The target is the GNAT family acetyltransferase RBAM_038050 from Bacillaceae.

Target sequence: MYIRRLTASDTQPYSNIRLEALKDHPDAFAVSHNEEKEWLPEKFKARIEADNAIMLGAFEKDRLIGIIKISKQPLYKLRHIAIIGSMYVSPEYRGSGAGKALMTKAISQAKKMKDTEQLHLSVTSTNEPGKKLCAQ

Starting minibinder sequence: GKRYTLDIFASLRRVLIRLRDENGNVLKRYLVSAESEEDAEKLERDFLRAVEKAMDVIEEDPDFEYPKLQLKGYRLKNEAELNQ

A model of the two together, with the target as the first chain:
């Protein structure tokens, strides 16, 4: 398993795991699955390439299995805050350390962003015990 | 199973930790404060370690009660102290 920043070439796997996340945890995200399922690929690409954000992915054997986002507030008086959120790990890989690896890397990246003095982050766990994909 | 949200607000000298249930109700609040600039660097390292441990526990045991995590060498304030 490895962590890297997503790029435009990751648009399709990103849209797939993002829609999975919205379906699994509808209350954890501001935008709903019903809204994003109609998005064209270019909207997902734009989210990956946003200037005020870094999207990180966790990969297992080149499969995208988890995501996390680091973002800055656009307002000048909030420039001291970096927000870490939108974390999701596919159910088959929960309990694998992917969430920990994503969060650790996200915190490291957020501290390097210009003007950052505060980190705001939220992590939501599923109540299902870390399901392991026995056949995979 | 129930979902829990852990909100963490970290600055140079302070880390505020807030645990919420699936309905958004705040279950616990903790404040960790560093008293000096030297302790602020230590707080940063200990904060990263505490987040890593919390993530391991949340991923493996969703019934874990976060308030049992401890940050050595820091004064933890309970919910009543945070509302002063």
């Amino acid at each position: 398993m490895y962590i890297r920043r997503l790029t435009a070439s990751d648009t399709q796997p990103y849209s797939n795991i993002r829609l999975e996340a919205l379906k699994d945890h509808p209350d954890a995200f501001a935008v709903s699955h019903n809204e994003e399922k109609e998005w064209l690929p270019e909207k997902f690409k734009a989210r990956i390439e946003a200037d005020n954000a870094i999207m990180l992915g966790a990969f297992e054997k080149d499969r995208l299995i988890g995501i996390i986002k680091i973002s800055k507030q656009p307002l000048y008086k909030l420039r001291h805050i970096a927000i870490i959120g939108s974390m999701y790990v596919s159910p088959e890989y929960r309990g694998s350390g992917a969430g920990k690896a994503l969060m650790t890397k996200a915190i490291s990246q957020a501290k390097k962003m210009k003007d950052t003095e505060q980190l705001h982050l939220s992590v939501t766990s599923t109540n299902e015990p870390g399901k392991k994909l026995c056949a995979q | 199973g129930k979902r829990y949200t852990l909100d963490i607000f970290a600055s140079l000298r302070r880390v505020l930790i807030r645990l919420r249930d699936e309905n958004g109700n705040v279950l616990k609040r903790y404040l960790v404060s560093a008293e000096s600039e030297e302790d602020a660097e230590k707080l940063e390292r200990d904060f990263l370690r505490a987040v890593e441990k919390a993530m391991d526990v949340i991923e493996e045991d969703p019934d874990f009660e976060y308030p049992k995590l401890q940050l050595k060498g820091y004064r933890l304030k309970n919910e009543a102290e945070l509302n002063q």

Every structure described here, and every gain, loss or neutral effect, is a computational estimate rather than a measurement.

What happens when the binder takes Leu48 to Met together with Pro62 to Leu? Leu48, in the first helix, rests against the target's Ile107, while Pro62, in a loop, grazes the target's Asn127. The pair is predicted to be tolerated, with no real change, so the starting design remains the incumbent. The variant cannot be placed reliably on the target, which leaves its contacts unknown.

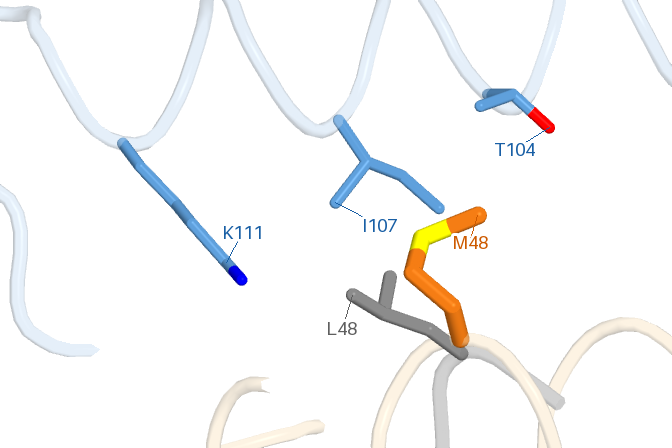
Leu48 to Met near the target's Thr104, Ile107 and Lys111, with the old side chain gray, the new one orange and target residues blue. Each close-up shows one of several predicted models, with close polar atoms joined by dashes; a bond that most other predictions lack is treated as absent in the text.

How does the binder respond to Arg3 to Lys with Ala10 to Glu? Arg3, in a loop, hydrogen bonds to the target's His25, and Ala10, in the first strand, pairs backbones with the target's Leu119. Predicted affinity decreases, and no dependable pose emerges. Lysine may lack arginine's reach, or glutamate may bring an awkward charge to the paired strands, but the two effects cannot be separated.

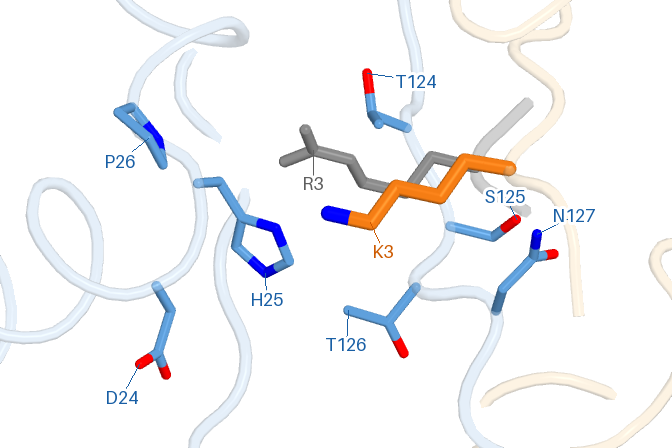
Arg3 to Lys, overlaid on the earlier pose, near the target's His25, Thr124 and Ser125.

What does Ala54 to Val do? This alanine sits in the binder's first helix and has no lasting contact with the target. The edit is predicted to improve binding and joins the incumbent. Valine makes no steady contact either, but the pose shifts. The larger hydrophobic side chain may alter packing within the binder and so change how the helix is presented.

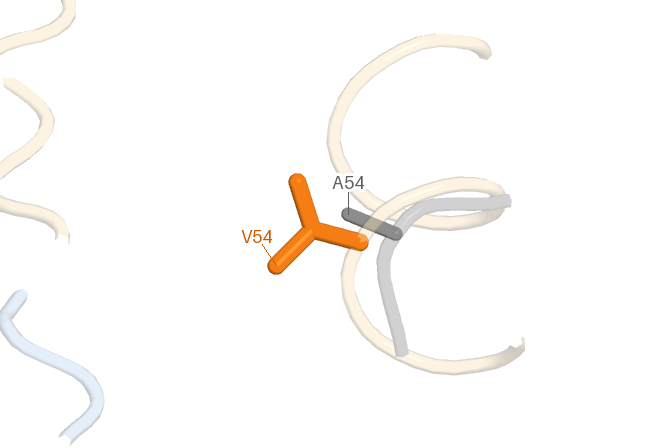
Ala54 to Val, with no target residue close enough to draw.

What follows from Tyr4 to Lys? This loop residue of the binder hydrogen bonds through its backbone to the target's Ser125. The edit is predicted to be severely damaging, and the variant has no trustworthy pose. Lysine offers the same backbone atoms, so those bonds alone do not explain the result. Perhaps the tyrosine side chain helps hold the loop in position.

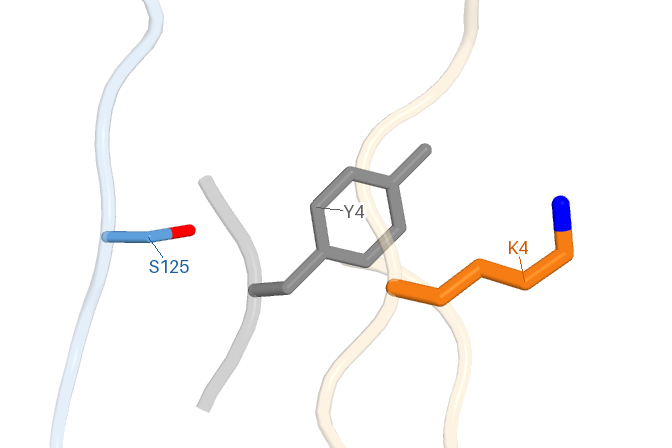
Tyr4 to Lys, overlaid on the earlier pose, beside the target's Ser125.

How does Phe9 to Tyr fare? From the binder's first strand, Phe9 lies against the target's His120. The edit is predicted to impair binding, and the placement becomes uncertain. Tyrosine adds only a hydroxyl, which suggests that the site has little use for extra length or polarity at the ring's tip.

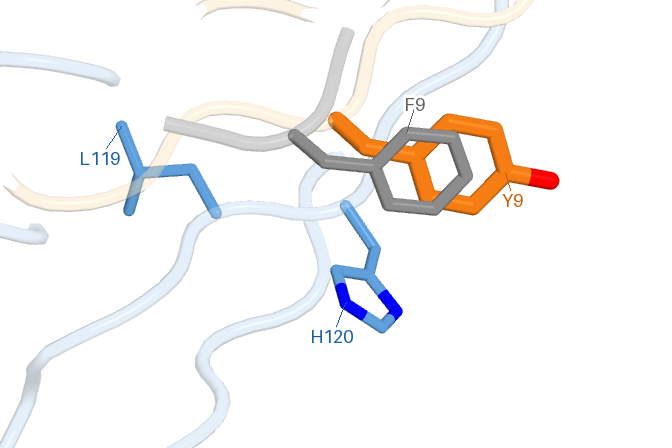
Phe9 to Tyr beside the target's Leu119 and His120.

What about Leu12 to Pro alongside Pro67 to Ser? Both are in binder loops, where Leu12 brushes the target's Glu117 and Pro67 has no persistent contact. Predicted affinity increases, and both edits are carried forward. Pro12 still only skims Glu117 and Ser67 stays out of contact, but the binder's Ile58 gains a backbone hydrogen bond to the target's Asn127. Proline restricts the backbone, so stiffening one loop and freeing another may help the fit, though neither edit can be credited alone.

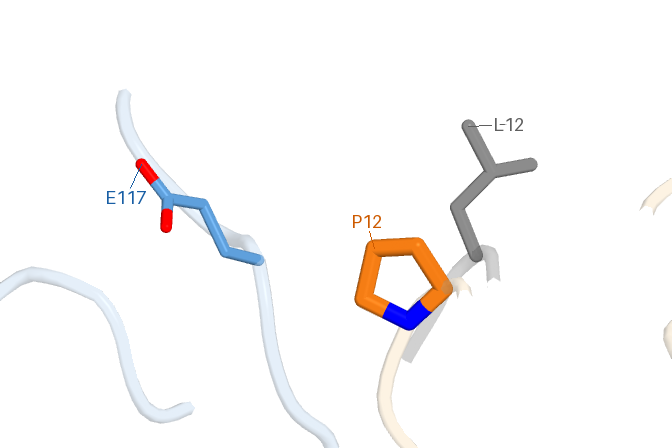
Leu12 to Pro next to the target's Glu117.

What is the effect of Phe9 to Trp? The binder's phenyl ring still rests on the target's His120 in the incumbent. This edit is predicted to destabilize the complex sharply. With no reliable pose to inspect, one can only infer that the bulkier double ring fits the site poorly.

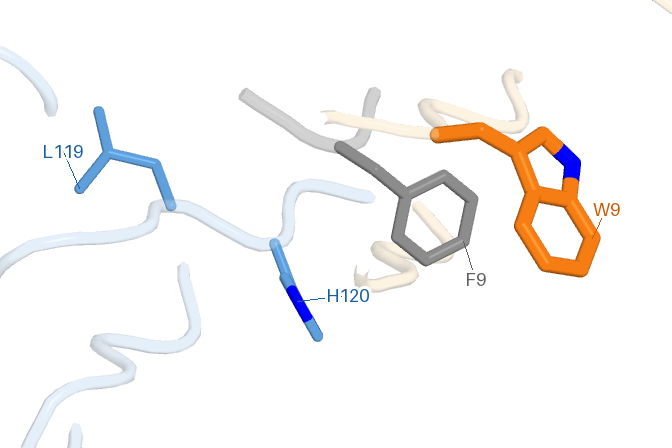
Phe9 to Trp, overlaid on the earlier pose, beside the target's Leu119 and His120.

And what of Phe9 to Met? Here a flexible, nonaromatic chain replaces the binder ring that touches the target's His120. Predicted affinity decreases steeply, again without a credible pose. Hydrophobic character alone seems insufficient, and the flat shape of phenylalanine probably matters too.

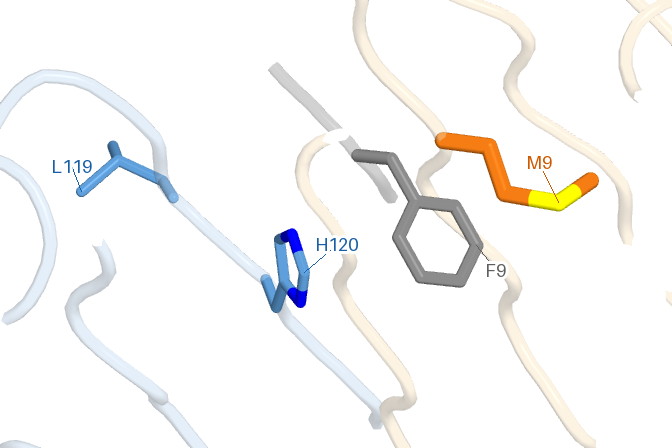
Phe9 to Met, overlaid on the earlier pose, beside the target's Leu119 and His120.

What comes of pairing Asp7 to Gly with Glu59 to Leu? In the binder's first strand, Asp7 hydrogen bonds to the target's Ser122, and in its first helix, Glu59 sits against the target's Gly99. Together the edits are predicted to impair binding greatly, and the model settles on no convincing arrangement. Glycine removes a hydrogen bonding side chain and tends to loosen strands, while leucine cannot supply glutamate's polar contacts. Either could be responsible.

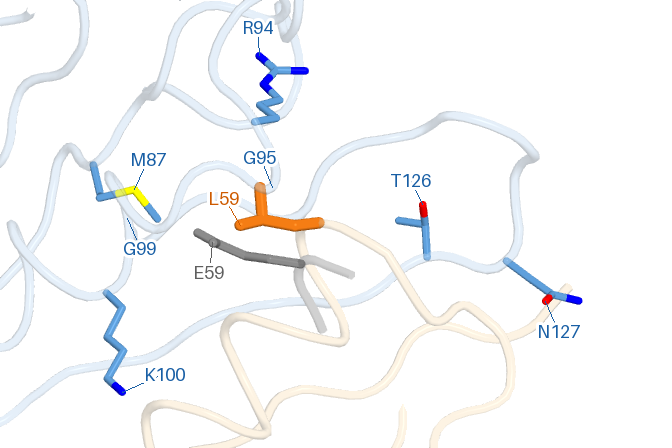
Glu59 to Leu near the target's Met87, Gly99 and Lys100.

What does the charge reversal Glu35 to Lys bring? Glu35 lies in a binder loop and has no stable contact with the target. The edit is predicted to be highly advantageous, and the variant becomes the incumbent. Lys35 makes no steady contact either. Elsewhere, the binder's Met55 loses its packing on the target's Val123, and the binder's Ile58 loses its bond to the target's Asn127. These contacts do not explain the gain, which might arise from longer-range electrostatics or charge interactions within the binder.

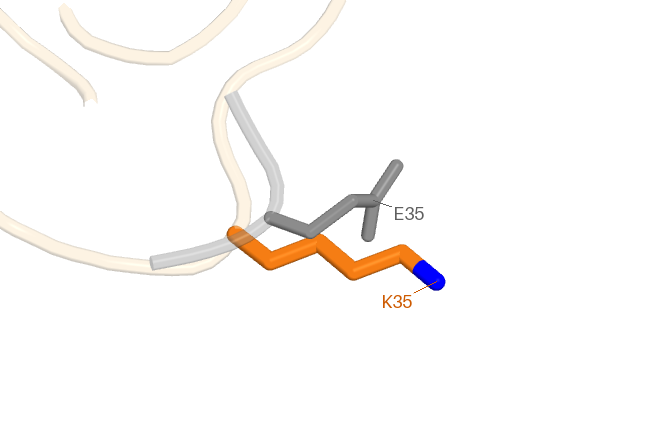
Glu35 to Lys, with no target residue near enough to show.

How does Phe9 to Met behave now that the binder carries Lys35? The phenylalanine's partner is still the target's His120. Once more, predicted affinity decreases greatly. Methionine does reach His120, but the pose shifts: the binder's Tyr4 loses a backbone hydrogen bond to the target's Ser125, and the binder's Ser11 comes away from the target's Gln118. The phenyl ring may therefore help seat the whole strand.

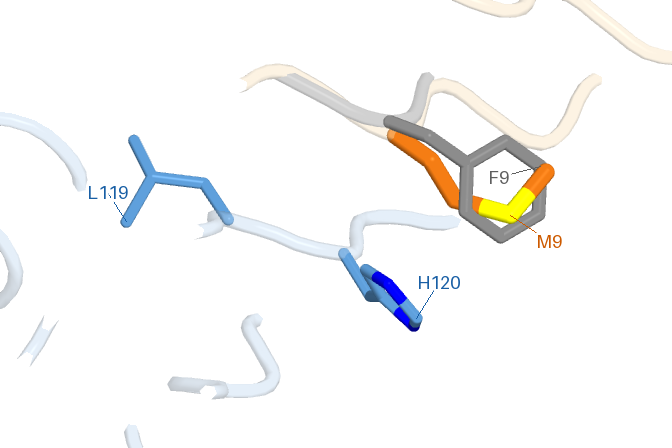
Phe9 to Met with the target's Leu119 and His120.

What happens with Asn83 to Asp? This residue in the binder's second helix makes no sustained contact with the target. The edit is predicted to destabilize the complex. Aspartate also stays out of contact, while the binder's Tyr66 stops packing against the target's Ser125. Added negative charge may act indirectly, but the contacts offer no clear mechanism.

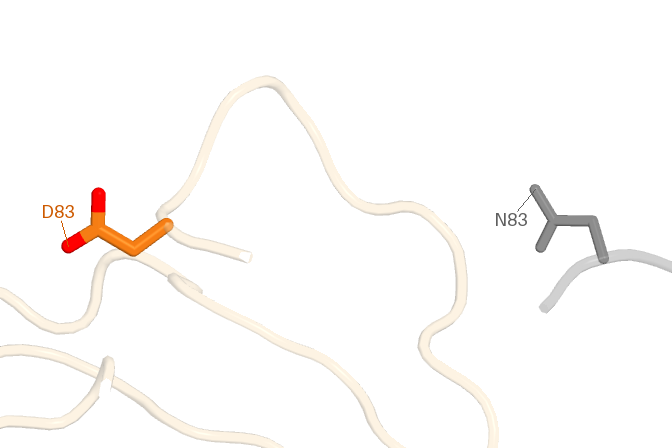
Asn83 to Asp, with the old binder overlaid on the new pose and no target residue close enough to draw.

How do Glu44 to Gln and Glu52 to Trp fare together? Both are in the binder's first helix, where Glu44 forms a salt bridge with the target's Lys111 and Glu52 lies against the target's Lys100. The combination is predicted to be very damaging. Gln44 only grazes Lys111, whereas Trp52 keeps the Lys100 contact and adds a hydrogen bond to the target's Thr104. The binder also loses packing from Phe47 and Val51 to the target's Leu119 and Ile107, respectively, and the bond from its Glu59 to the backbone of the target's Gly99. Removing two acids opposite lysines may be costly, or tryptophan's bulk may disturb the helix's fit.

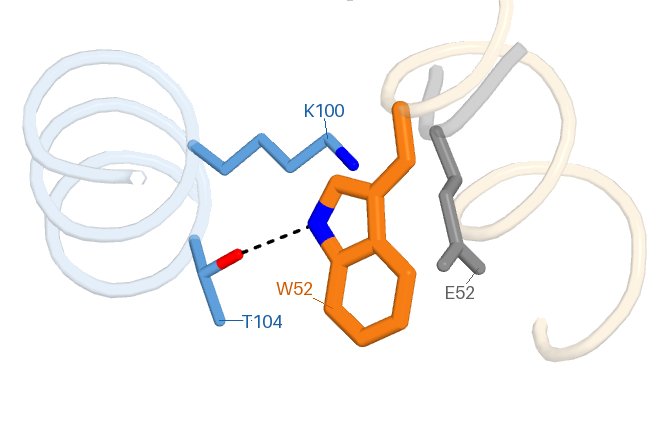
Glu52 to Trp beside the target's Lys100 and Thr104.

What difference does Thr5 to Ser make? Thr5, in the binder's first strand, hydrogen bonds to the target's Thr124. Predicted affinity decreases substantially. Serine keeps the bond, and the binder's Asp56 even gains packing on the target's Lys100, so the contacts do not account for the drop. Threonine's branched side chain favors strand geometry, which may be what serine lacks.

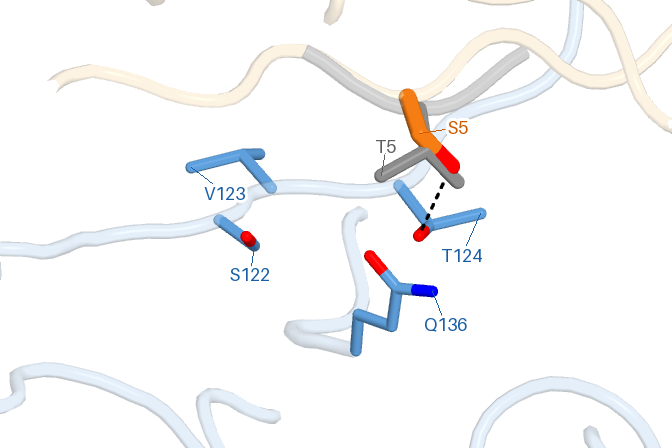
Thr5 to Ser near the target's Ser122, Val123 and Thr124.

What results from Tyr4 to His with Pro62 to Val? Of these binder loop residues, Tyr4 bonds through its backbone to the target's Ser125, and Pro62 now rests on the target's Asn127. The pair is predicted to impair binding severely, with no well-defined pose. Histidine may be a poor stand-in for the larger tyrosine, or the other loop may need proline's constraint, and this trial cannot tell which.

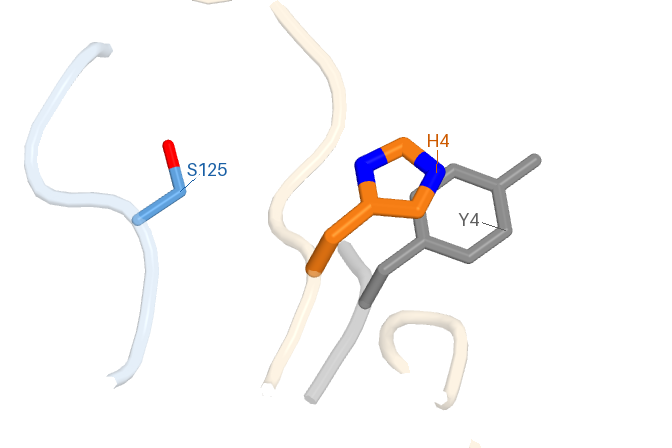
Tyr4 to His beside the target's Ser125.

What does Pro62 to Leu do on its own? The binder's proline again starts out against the target's Asn127. The edit is predicted to destabilize the complex strongly, and the variant cannot be positioned with confidence. It looked neutral alongside Leu48 to Met in the starting design, where the proline made only a glancing contact. Its shape may matter more once the loop sits closer, although the partner edit also clouds that comparison.

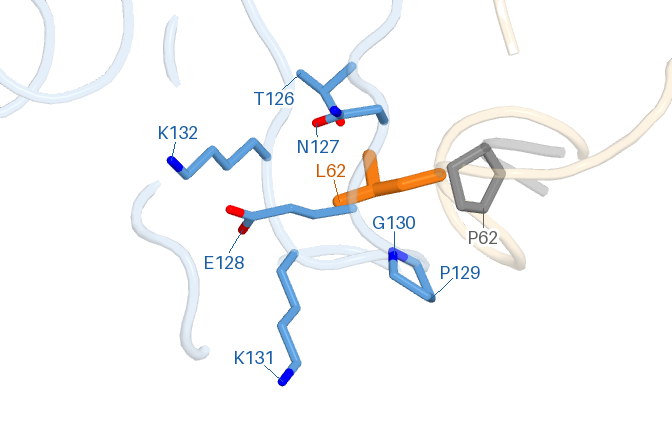
Pro62 to Leu, overlaid on the earlier pose, near the target's Thr126, Asn127 and Glu128.

The best design overall carries Leu12 to Pro, Glu35 to Lys, Ala54 to Val and Pro67 to Ser. Its interface is modelled with confidence, and it is predicted to bind far better than the start.

Final sequence: GKRYTLDIFASPRRVLIRLRDENGNVLKRYLVSAKSEEDAEKLERDFLRAVEKVMDVIEEDPDFEYSKLQLKGYRLKNEAELNQ

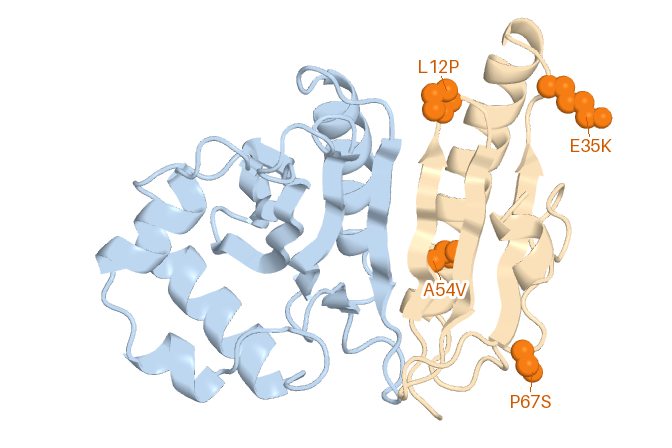
The final complex, with the target pale blue, the binder pale orange and side chains that differ from the start as orange spheres.

The predictions favor a binder that extends the target's sheet, pairing the backbones of its Tyr4, Leu6, Ile8 and Ala10 with the target's Ser125, Val123, Leu121 and Leu119. Along this edge they prefer tyrosine at binder position 4, threonine at 5 opposite the target's Thr124, and phenylalanine at 9 against the target's His120. The binder's Asp7 adds a hydrogen bond to the target's Ser122, though it was never edited alone.

Next to the strand, the modelled binder helix lays hydrophobic Phe47, Val51, Met55 and Ile58 over a target patch that includes Met103, Ile107, Leu121 and Val123. Its acidic Glu44 and Asp56 meet the target's Lys111 and Lys100, its Glu59 bonds to the backbone of the target's Gly99, and its Pro62 rests on the target's Asn127. The predictions argue against replacing the binder's Tyr4, Thr5, Phe9 or Pro62, even with similar side chains, and against removing its interface acids in the combinations tried. They favor preserving this face and adjusting positions with little or no target contact, case by case, since lysine at binder position 35 is predicted to help while aspartate at 83 is predicted to hurt.